Student: The target is a putative lincosamide nucleotidyltransferase from Tetragenococcus halophilus.

Target sequence: MCLVDKNGTLRQNLQILKESDINRRTTENIEQVYNNFLNAFLFGINVWKRGEHARALECLYYTQRFYLQLIRITEKTTNHWVNPFTQLENELSNKAYESFKKGTAPLKNEAIHEAYIHLLKSSKKILKQLGQEYSVTDFTQIIKEIEAYSLEN

Starting minibinder: HMTLEEAIEEFEKILEEAEKSGDVSKFIPKLNKSFQKILQKLASSDDEELFEKALELFEMAIDLILMSQ

In silico complex, binder last:
Amino acid sequence: MCLVDKNGTLRQNLQILKESDINRRTTENIEQVYNNFLNAFLFGINVWKRGEHARALECLYYTQRFYLQLIRITEKTTNHWVNPFTQLENELSNKAYESFKKGTAPLKNEAIHEAYIHLLKSSKKILKQLGQEYSVTDFTQIIKEIEAYSLEN
Amino acid sequence: HMTLEEAIEEFEKILEEAEKSGDVSKFIPKLNKSFQKILQKLASSDDEELFEKALELFEMAIDLILMSQ
Repeated sequence: MCLVDKNGTLRQNLQILKESDINRRTTENIEQVYNNFLNAFLFGINVWKRGEHARALECLYYTQRFYLQLIRITEKTTNHWVNPFTQLENELSNKAYESFKKGTAPLKNEAIHEAYIHLLKSSKKILKQLGQEYSVTDFTQIIKEIEAYSLEN
Repeated sequence: HMTLEEAIEEFEKILEEAEKSGDVSKFIPKLNKSFQKILQKLASSDDEELFEKALELFEMAIDLILMSQ
């Protein structure tokens, strides 16, 4: 963990707290979160395609994390931003929580793949919804290419 | 034109600049764009050492992004 400063750990935590009032519901942040999501998704799919299914399941956590950040933007519940898993049962709408559950998997090849694909498809719908309020860059072509890649043998 | 090794080196440089700056959030778009180049080239590569290096860099970048939030 090269980011942890031995003598500055408390100072780093205080800097994070000082930024706690950051407005997370902006076009810039939506695009950053979605790019984070796509990169986590692509890497997890590459691990899965190479046959490392247990590792792909571990990497699914990163894809889930950025997916939840996107959900929290749409539902205006960005107070638990750094760890967006916090209080999901109480802070997400029932629809969003049920959708998230479909993005989880046991250690099973096809279940893991299905979870990744569900998260990508669901994220596309969320981004389209956000595009009604925010002037988000058009991700349509790159999502299409990523989805096609993910479904190839 | 860029090779997988060159794409990885570009990403490492951006990551080092982000760490030095103390303001990682300004580098996130560059990191994401650079990593997408790596991922595209990984799809056509069978080099396991480069794949593992790419995974390590991705995990470091994610940690850095999360700590900056």

Tutor: Every structure and binding outcome here is a computed prediction, with nothing measured experimentally.

Student: What happens if binder Ile28, in helix 2, goes to Val?

Tutor: The substitution is predicted to be neutral. Both side chains rest against target Gln32, so the shorter one seems to do the same job. The starting sequence remains the working design.

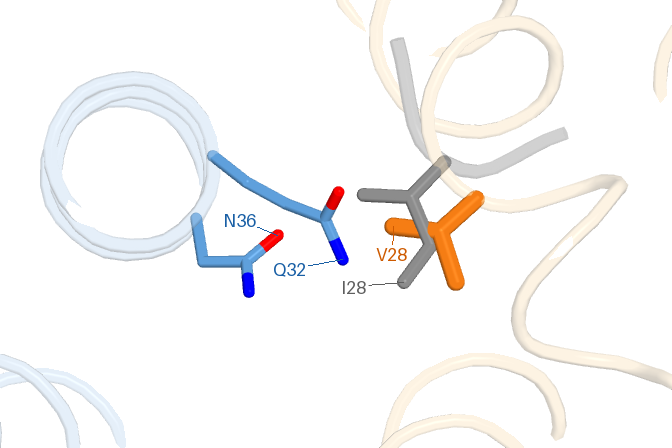
Ile28 to Val near target Gln32 and Asn36, with the old side chain gray, the new one orange and target residues blue. These views use one predicted model apiece and draw its polar contacts as dashes; some don't hold up in repeat predictions, and the text doesn't count them.

Student: What about Leu55 to Lys, in the binder's helix 3?

Tutor: That design ranks far lower. Leucine packs against target Phe43 and Arg55, whereas the lysine variant has no reliable predicted placement on the target. A positive charge beside an aromatic ring and an arginine is plausibly a poor match. Leucine stays.

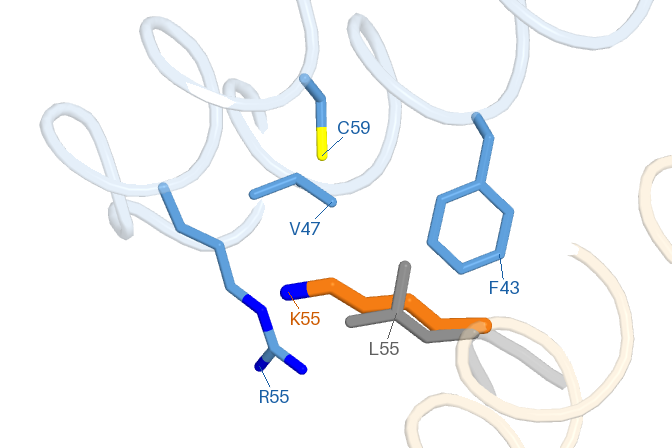
Leu55 to Lys, overlaid on the earlier design's pose, with target Phe43, Val47, Arg55 and Cys59.

Student: And binder Gln40 to Phe, in helix 2?

Tutor: Predicted affinity is much higher. Glutamine makes no consistent contact, while phenylalanine lies against target Leu42, Ile142, Glu145 and Ile146. Covering this largely hydrophobic patch probably outweighs the loss of packing between binder Phe58 and target Asn39. This becomes the working design.

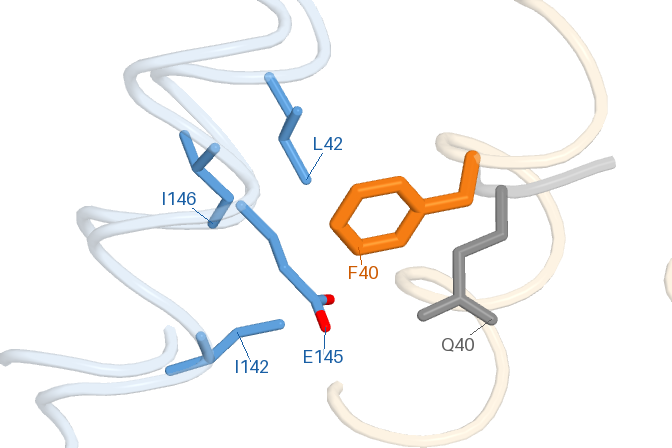
Gln40 to Phe with target Leu42, Ile142, Glu145 and Ile146.

Student: How does binder Leu55 to Tyr fare?

Tutor: It outperforms the working design in silico and is carried forward. Tyrosine keeps leucine's contacts with target Phe43 and Arg55 and also reaches Val47 and Cys59. Taken with the lysine result, this suggests a site suited to a large, uncharged side chain.

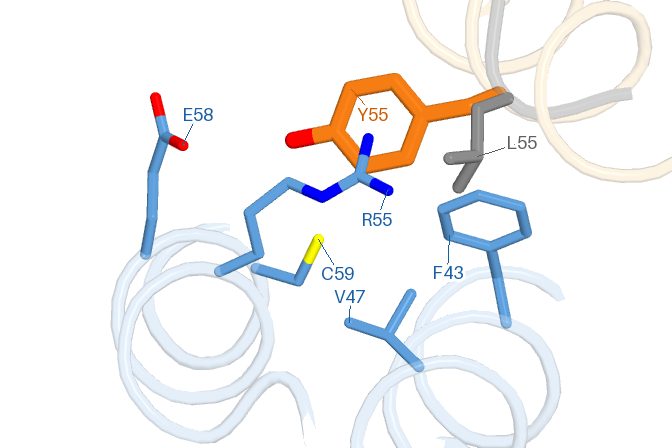
Leu55 to Tyr with target Phe43, Val47, Arg55, Glu58 and Cys59.

Student: What does binder Gln36 to His do in helix 2?

Tutor: It is predicted to be strongly deleterious, so glutamine is retained. Both residues hydrogen-bond to target Asn39 and touch Ile142, which leaves the drop unexplained by the contacts. A rigid ring may fit less comfortably than a flexible chain.

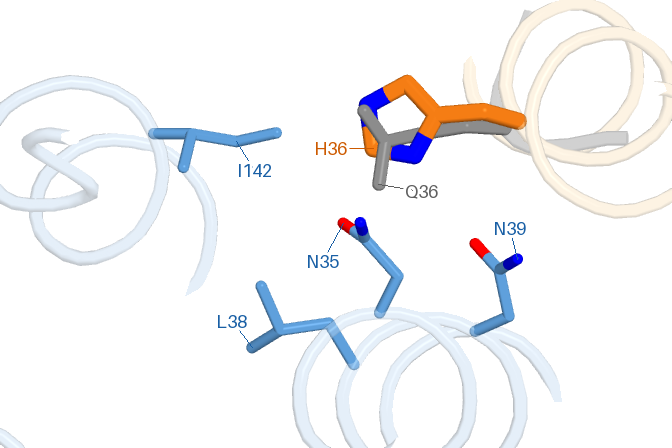
Gln36 to His with target Asn35, Leu38, Asn39 and Ile142.

Student: Suppose binder Leu39, on the same helix, goes to Gly?

Tutor: The ranking is essentially unchanged, and the working design keeps leucine. Glycine gives up packing on target Asn39, Leu42 and Phe43, but its backbone still hydrogen-bonds to Asn46 and now to Tyr149 too.

Elsewhere, binder Gln36 loses its bond to target Asn39, and binder Phe58 leaves target Tyr62. Meanwhile, binder Phe35, Phe40 and Leu42 gain packing on target Asn39, Tyr149 and Asn46, respectively. The gains and losses may cancel.

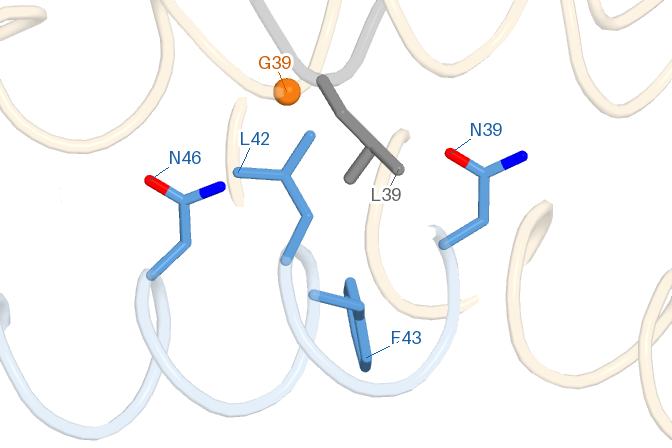
Leu39 to Gly with target Asn39, Leu42, Phe43 and Asn46.

Student: What about binder Ile28 to Met?

Tutor: Predicted affinity is lower, and isoleucine stays. Methionine touches target Gln32 just as isoleucine and valine do, so the contacts offer no explanation. Perhaps a compact, branched side chain suits this spot better.

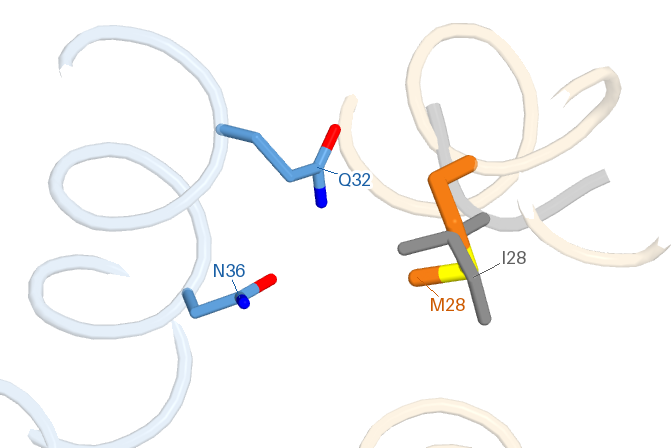
Ile28 to Met with target Gln32 and Asn36.

Student: And Gln69 to Glu, at the binder's C-terminus?

Tutor: This is predicted to be neutral and is not adopted. Glutamate preserves the hydrogen bond to target Gln69, adds a salt bridge with Arg65, packs on Trp81 and bonds through its backbone to Arg24. Extra contacts at a chain end may be worth little, since it can be mobile and charged groups must shed water to pair.

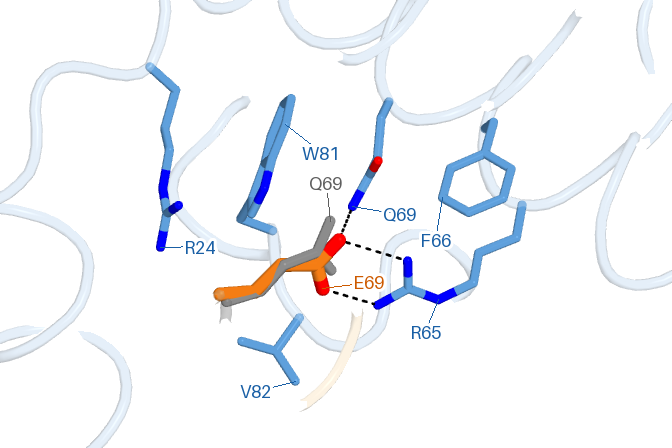
Gln69 to Glu with target Arg24, Arg65, Gln69 and Trp81.

Student: How does binder Glu52 to Trp, in helix 3, compare?

Tutor: It underperforms in silico, so glutamate remains. The binder's glutamate sits near the like charge of target Glu52 but forms a salt bridge with target Arg55. Tryptophan packs on target Glu52 and gives up that bridge. Although binder Glu59 now pairs with the arginine, the original pairing seems the better arrangement.

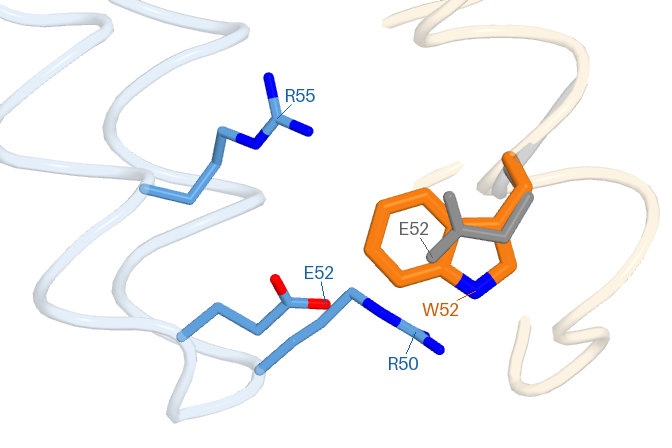
Glu52 to Trp with target Arg50, Glu52 and Arg55.

Student: What happens with binder Leu39 to Met?

Tutor: It ranks far lower and is discarded. Methionine keeps the packing on target Leu42 and Phe43 and the backbone bond to Asn46, but loses Asn39, which binder Phe35 picks up. Lost packing alone cannot explain this, because glycine is tolerated. The longer side chain may be awkward to accommodate.

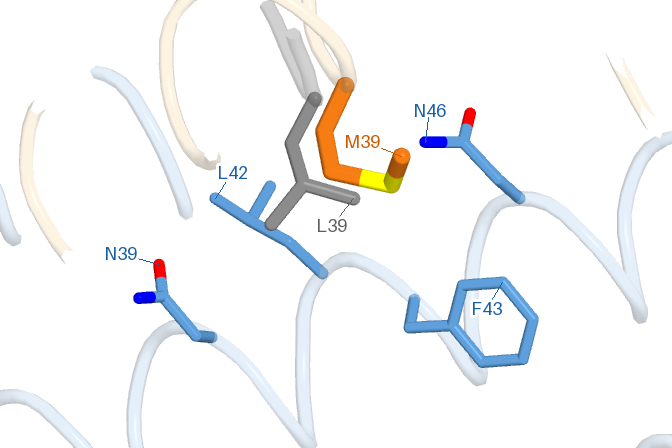
Leu39 to Met with target Asn39, Leu42, Phe43 and Asn46.

Student: And binder Gln69 to Arg?

Tutor: Predicted affinity is much lower, so glutamine stays. The hydrogen bond to target Gln69 disappears, leaving a backbone bond to Arg24. Glutamine and glutamate both make the Gln69 bond, so its loss may matter, as may bringing positive charge toward target Arg24 and Arg65.

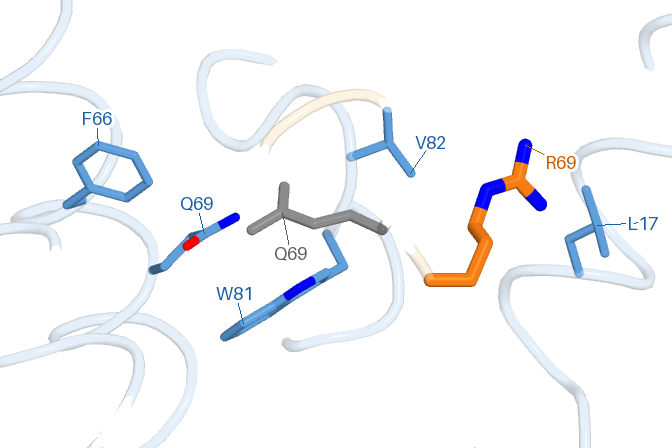
Gln69 to Arg with target Phe66, Gln69, Trp81 and Val82.

Student: What about Phe58 to Gln together with Leu66 to Ala, both in the binder's helix 3?

Tutor: The pair is predicted to be strongly deleterious, and neither is kept. Phenylalanine spans target Ala40, Phe43 and Tyr62, while glutamine retains only Phe43. Alanine hardly reaches target Arg65, on which leucine rests. Binder Phe35 gains contact with target Asn39. Reduced hydrophobic packing is a likely cause, but this design cannot apportion it between the substitutions.

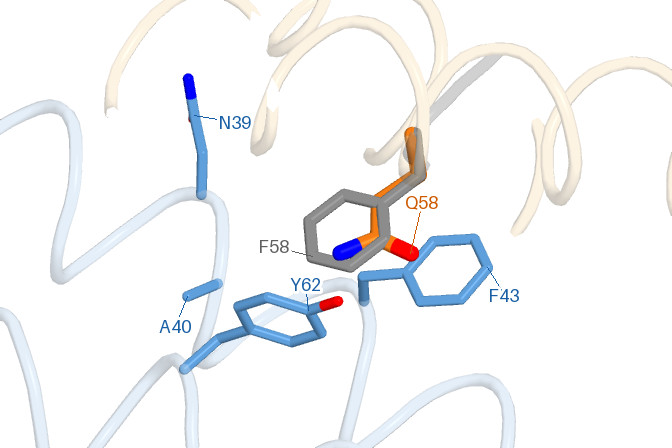
Phe58 to Gln with target Asn39, Ala40, Phe43 and Tyr62.

Student: How does binder Ala54 to Gln, also in helix 3, turn out?

Tutor: It ranks lower, and alanine stays. Alanine only grazes target Phe43, whereas glutamine packs against it and hydrogen-bonds to Asn46. Binder Phe35 again picks up target Asn39. These gains don't account for the result, though crowding or partial burial of a polar amide might.

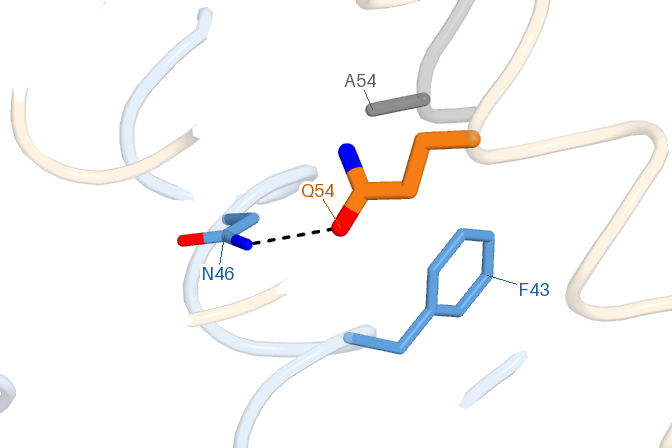
Ala54 to Gln with target Phe43 and Asn46.

Student: What if binder Gln36 goes to Phe?

Tutor: That underperforms in silico and is set aside. The ring packs on target Leu38 and Asn39, but loses glutamine's hydrogen bond to Asn39 and its contact with Ile142. Binder Phe40 also loses target Ile146, while binder Phe35 and Leu66 gain target Asn39 and Phe66, respectively. Histidine keeps the hydrogen bond yet still ranks far below glutamine, so ring shape may be the shared problem.

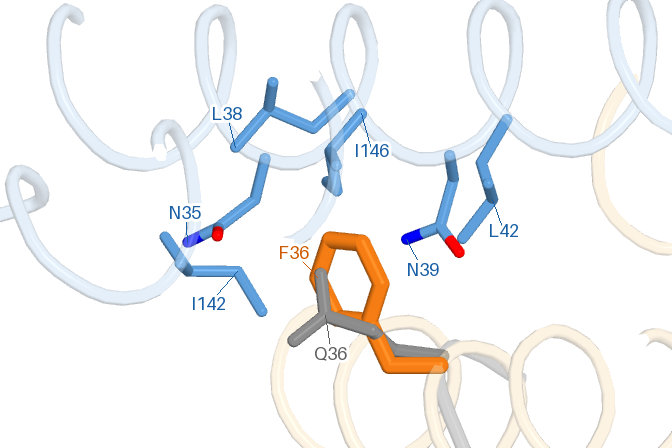
Gln36 to Phe with target Asn35, Leu38, Asn39 and Ile142.

Student: And binder Phe58 to Ile?

Tutor: Predicted affinity is far lower, so phenylalanine remains. Isoleucine holds on to target Phe43 but misses Ala40 and Tyr62. Binder Phe51 and Ile65 also lose target Asn46 and Asn36, respectively, although binder Phe35 and Leu66 gain the same contacts as in the previous design. Hydrophobicity alone appears insufficient here, and the ring's breadth probably matters.

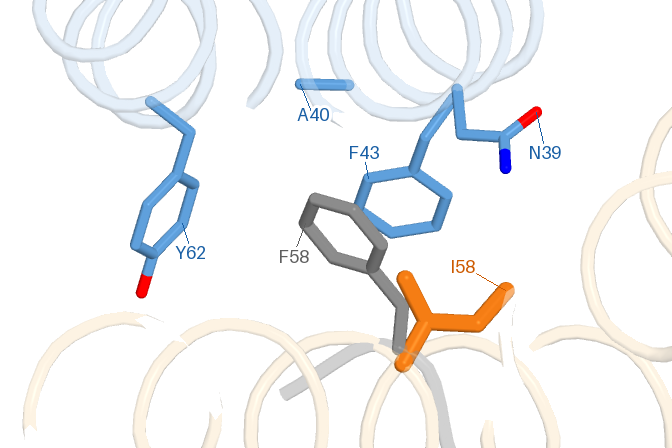
Phe58 to Ile with target Asn39, Ala40, Phe43 and Tyr62.

Student: What does binder Gln36 to Arg do?

Tutor: It is predicted to be beneficial and joins the working design. Arginine keeps the hydrogen bond to target Asn39, adds bonds to both the side chain and backbone of Asn35, and packs on Leu38 instead of Ile142. Binder Leu42 also gains contact with target Asn46. A long, flexible donor seems to reach these polar groups in a way neither ring can.

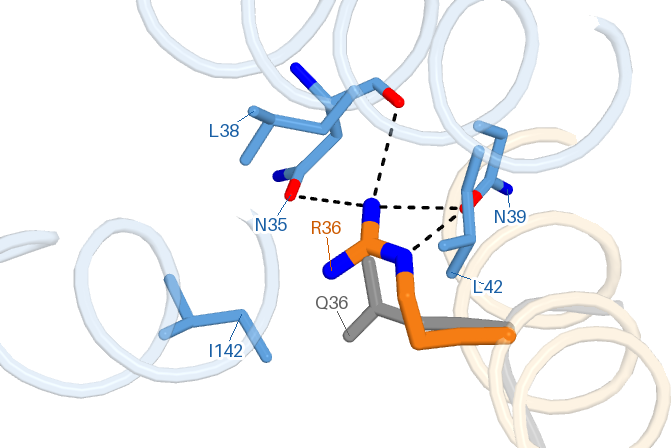
Gln36 to Arg with target Asn35, Leu38, Asn39 and Ile142.

Student: What about binder Ala43 to Met in helix 2, together with Ile62 to Gln in helix 3?

Tutor: The design ranks higher, and both substitutions are carried forward. Methionine packs on target Tyr149, as alanine does, and glutamine takes over isoleucine's place against target Tyr62 and Phe66. Binder Leu39 and Leu42 lose their contacts with target Asn46, and binder Phe40 loses target Ile146. The contacts don't explain the gain. Methionine might cover the tyrosine more fully, but neither substitution can be credited alone.

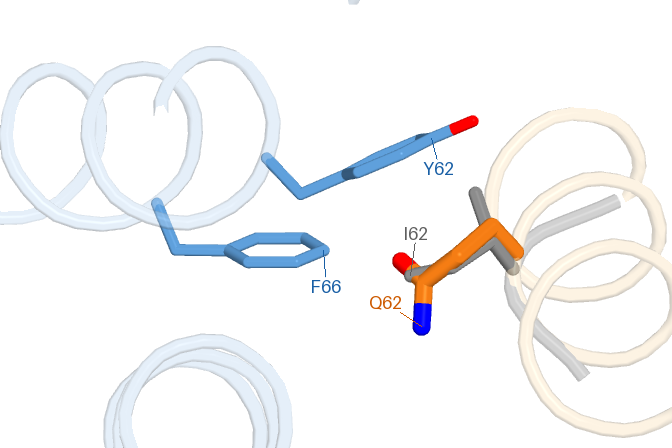
Ile62 to Gln with target Tyr62 and Phe66.

Student: Which design is best overall?

Tutor: This last one, which ranks far above the start and has a confidently predicted interface. It combines Gln36 to Arg, Gln40 to Phe, Ala43 to Met, Leu55 to Tyr and Ile62 to Gln.

Final sequence: HMTLEEAIEEFEKILEEAEKSGDVSKFIPKLNKSFRKILFKLMSSDDEELFEKAYELFEMAQDLILMSQ

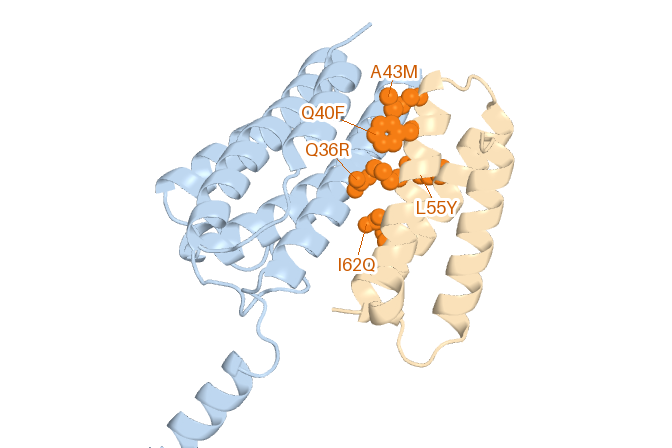
The final complex, with the target pale blue, the binder pale orange and side chains that differ from the start as orange spheres.

Student: So what does this target want from a binder?

Tutor: The predictions favor aromatic packing from helices 2 and 3: binder Phe40 against target Ile142, Tyr55 across target Phe43, Val47, Arg55 and Cys59, and Phe58 across target Ala40, Phe43 and Tyr62. Around these, they favor binder Arg36 hydrogen-bonding to target Asn35 and Asn39, and binder Glu52 paired with target Arg55. Binder Met43 and Gln62 are supported only as a pair.

There is latitude for isoleucine or valine at binder position 28, leucine or glycine at 39, and glutamine or glutamate at 69, while 54 seems best left small. The predictions argue against positive charge at 55 or 69, rings at 36, methionine at 28 or 39, tryptophan at 52 and a smaller side chain at 58.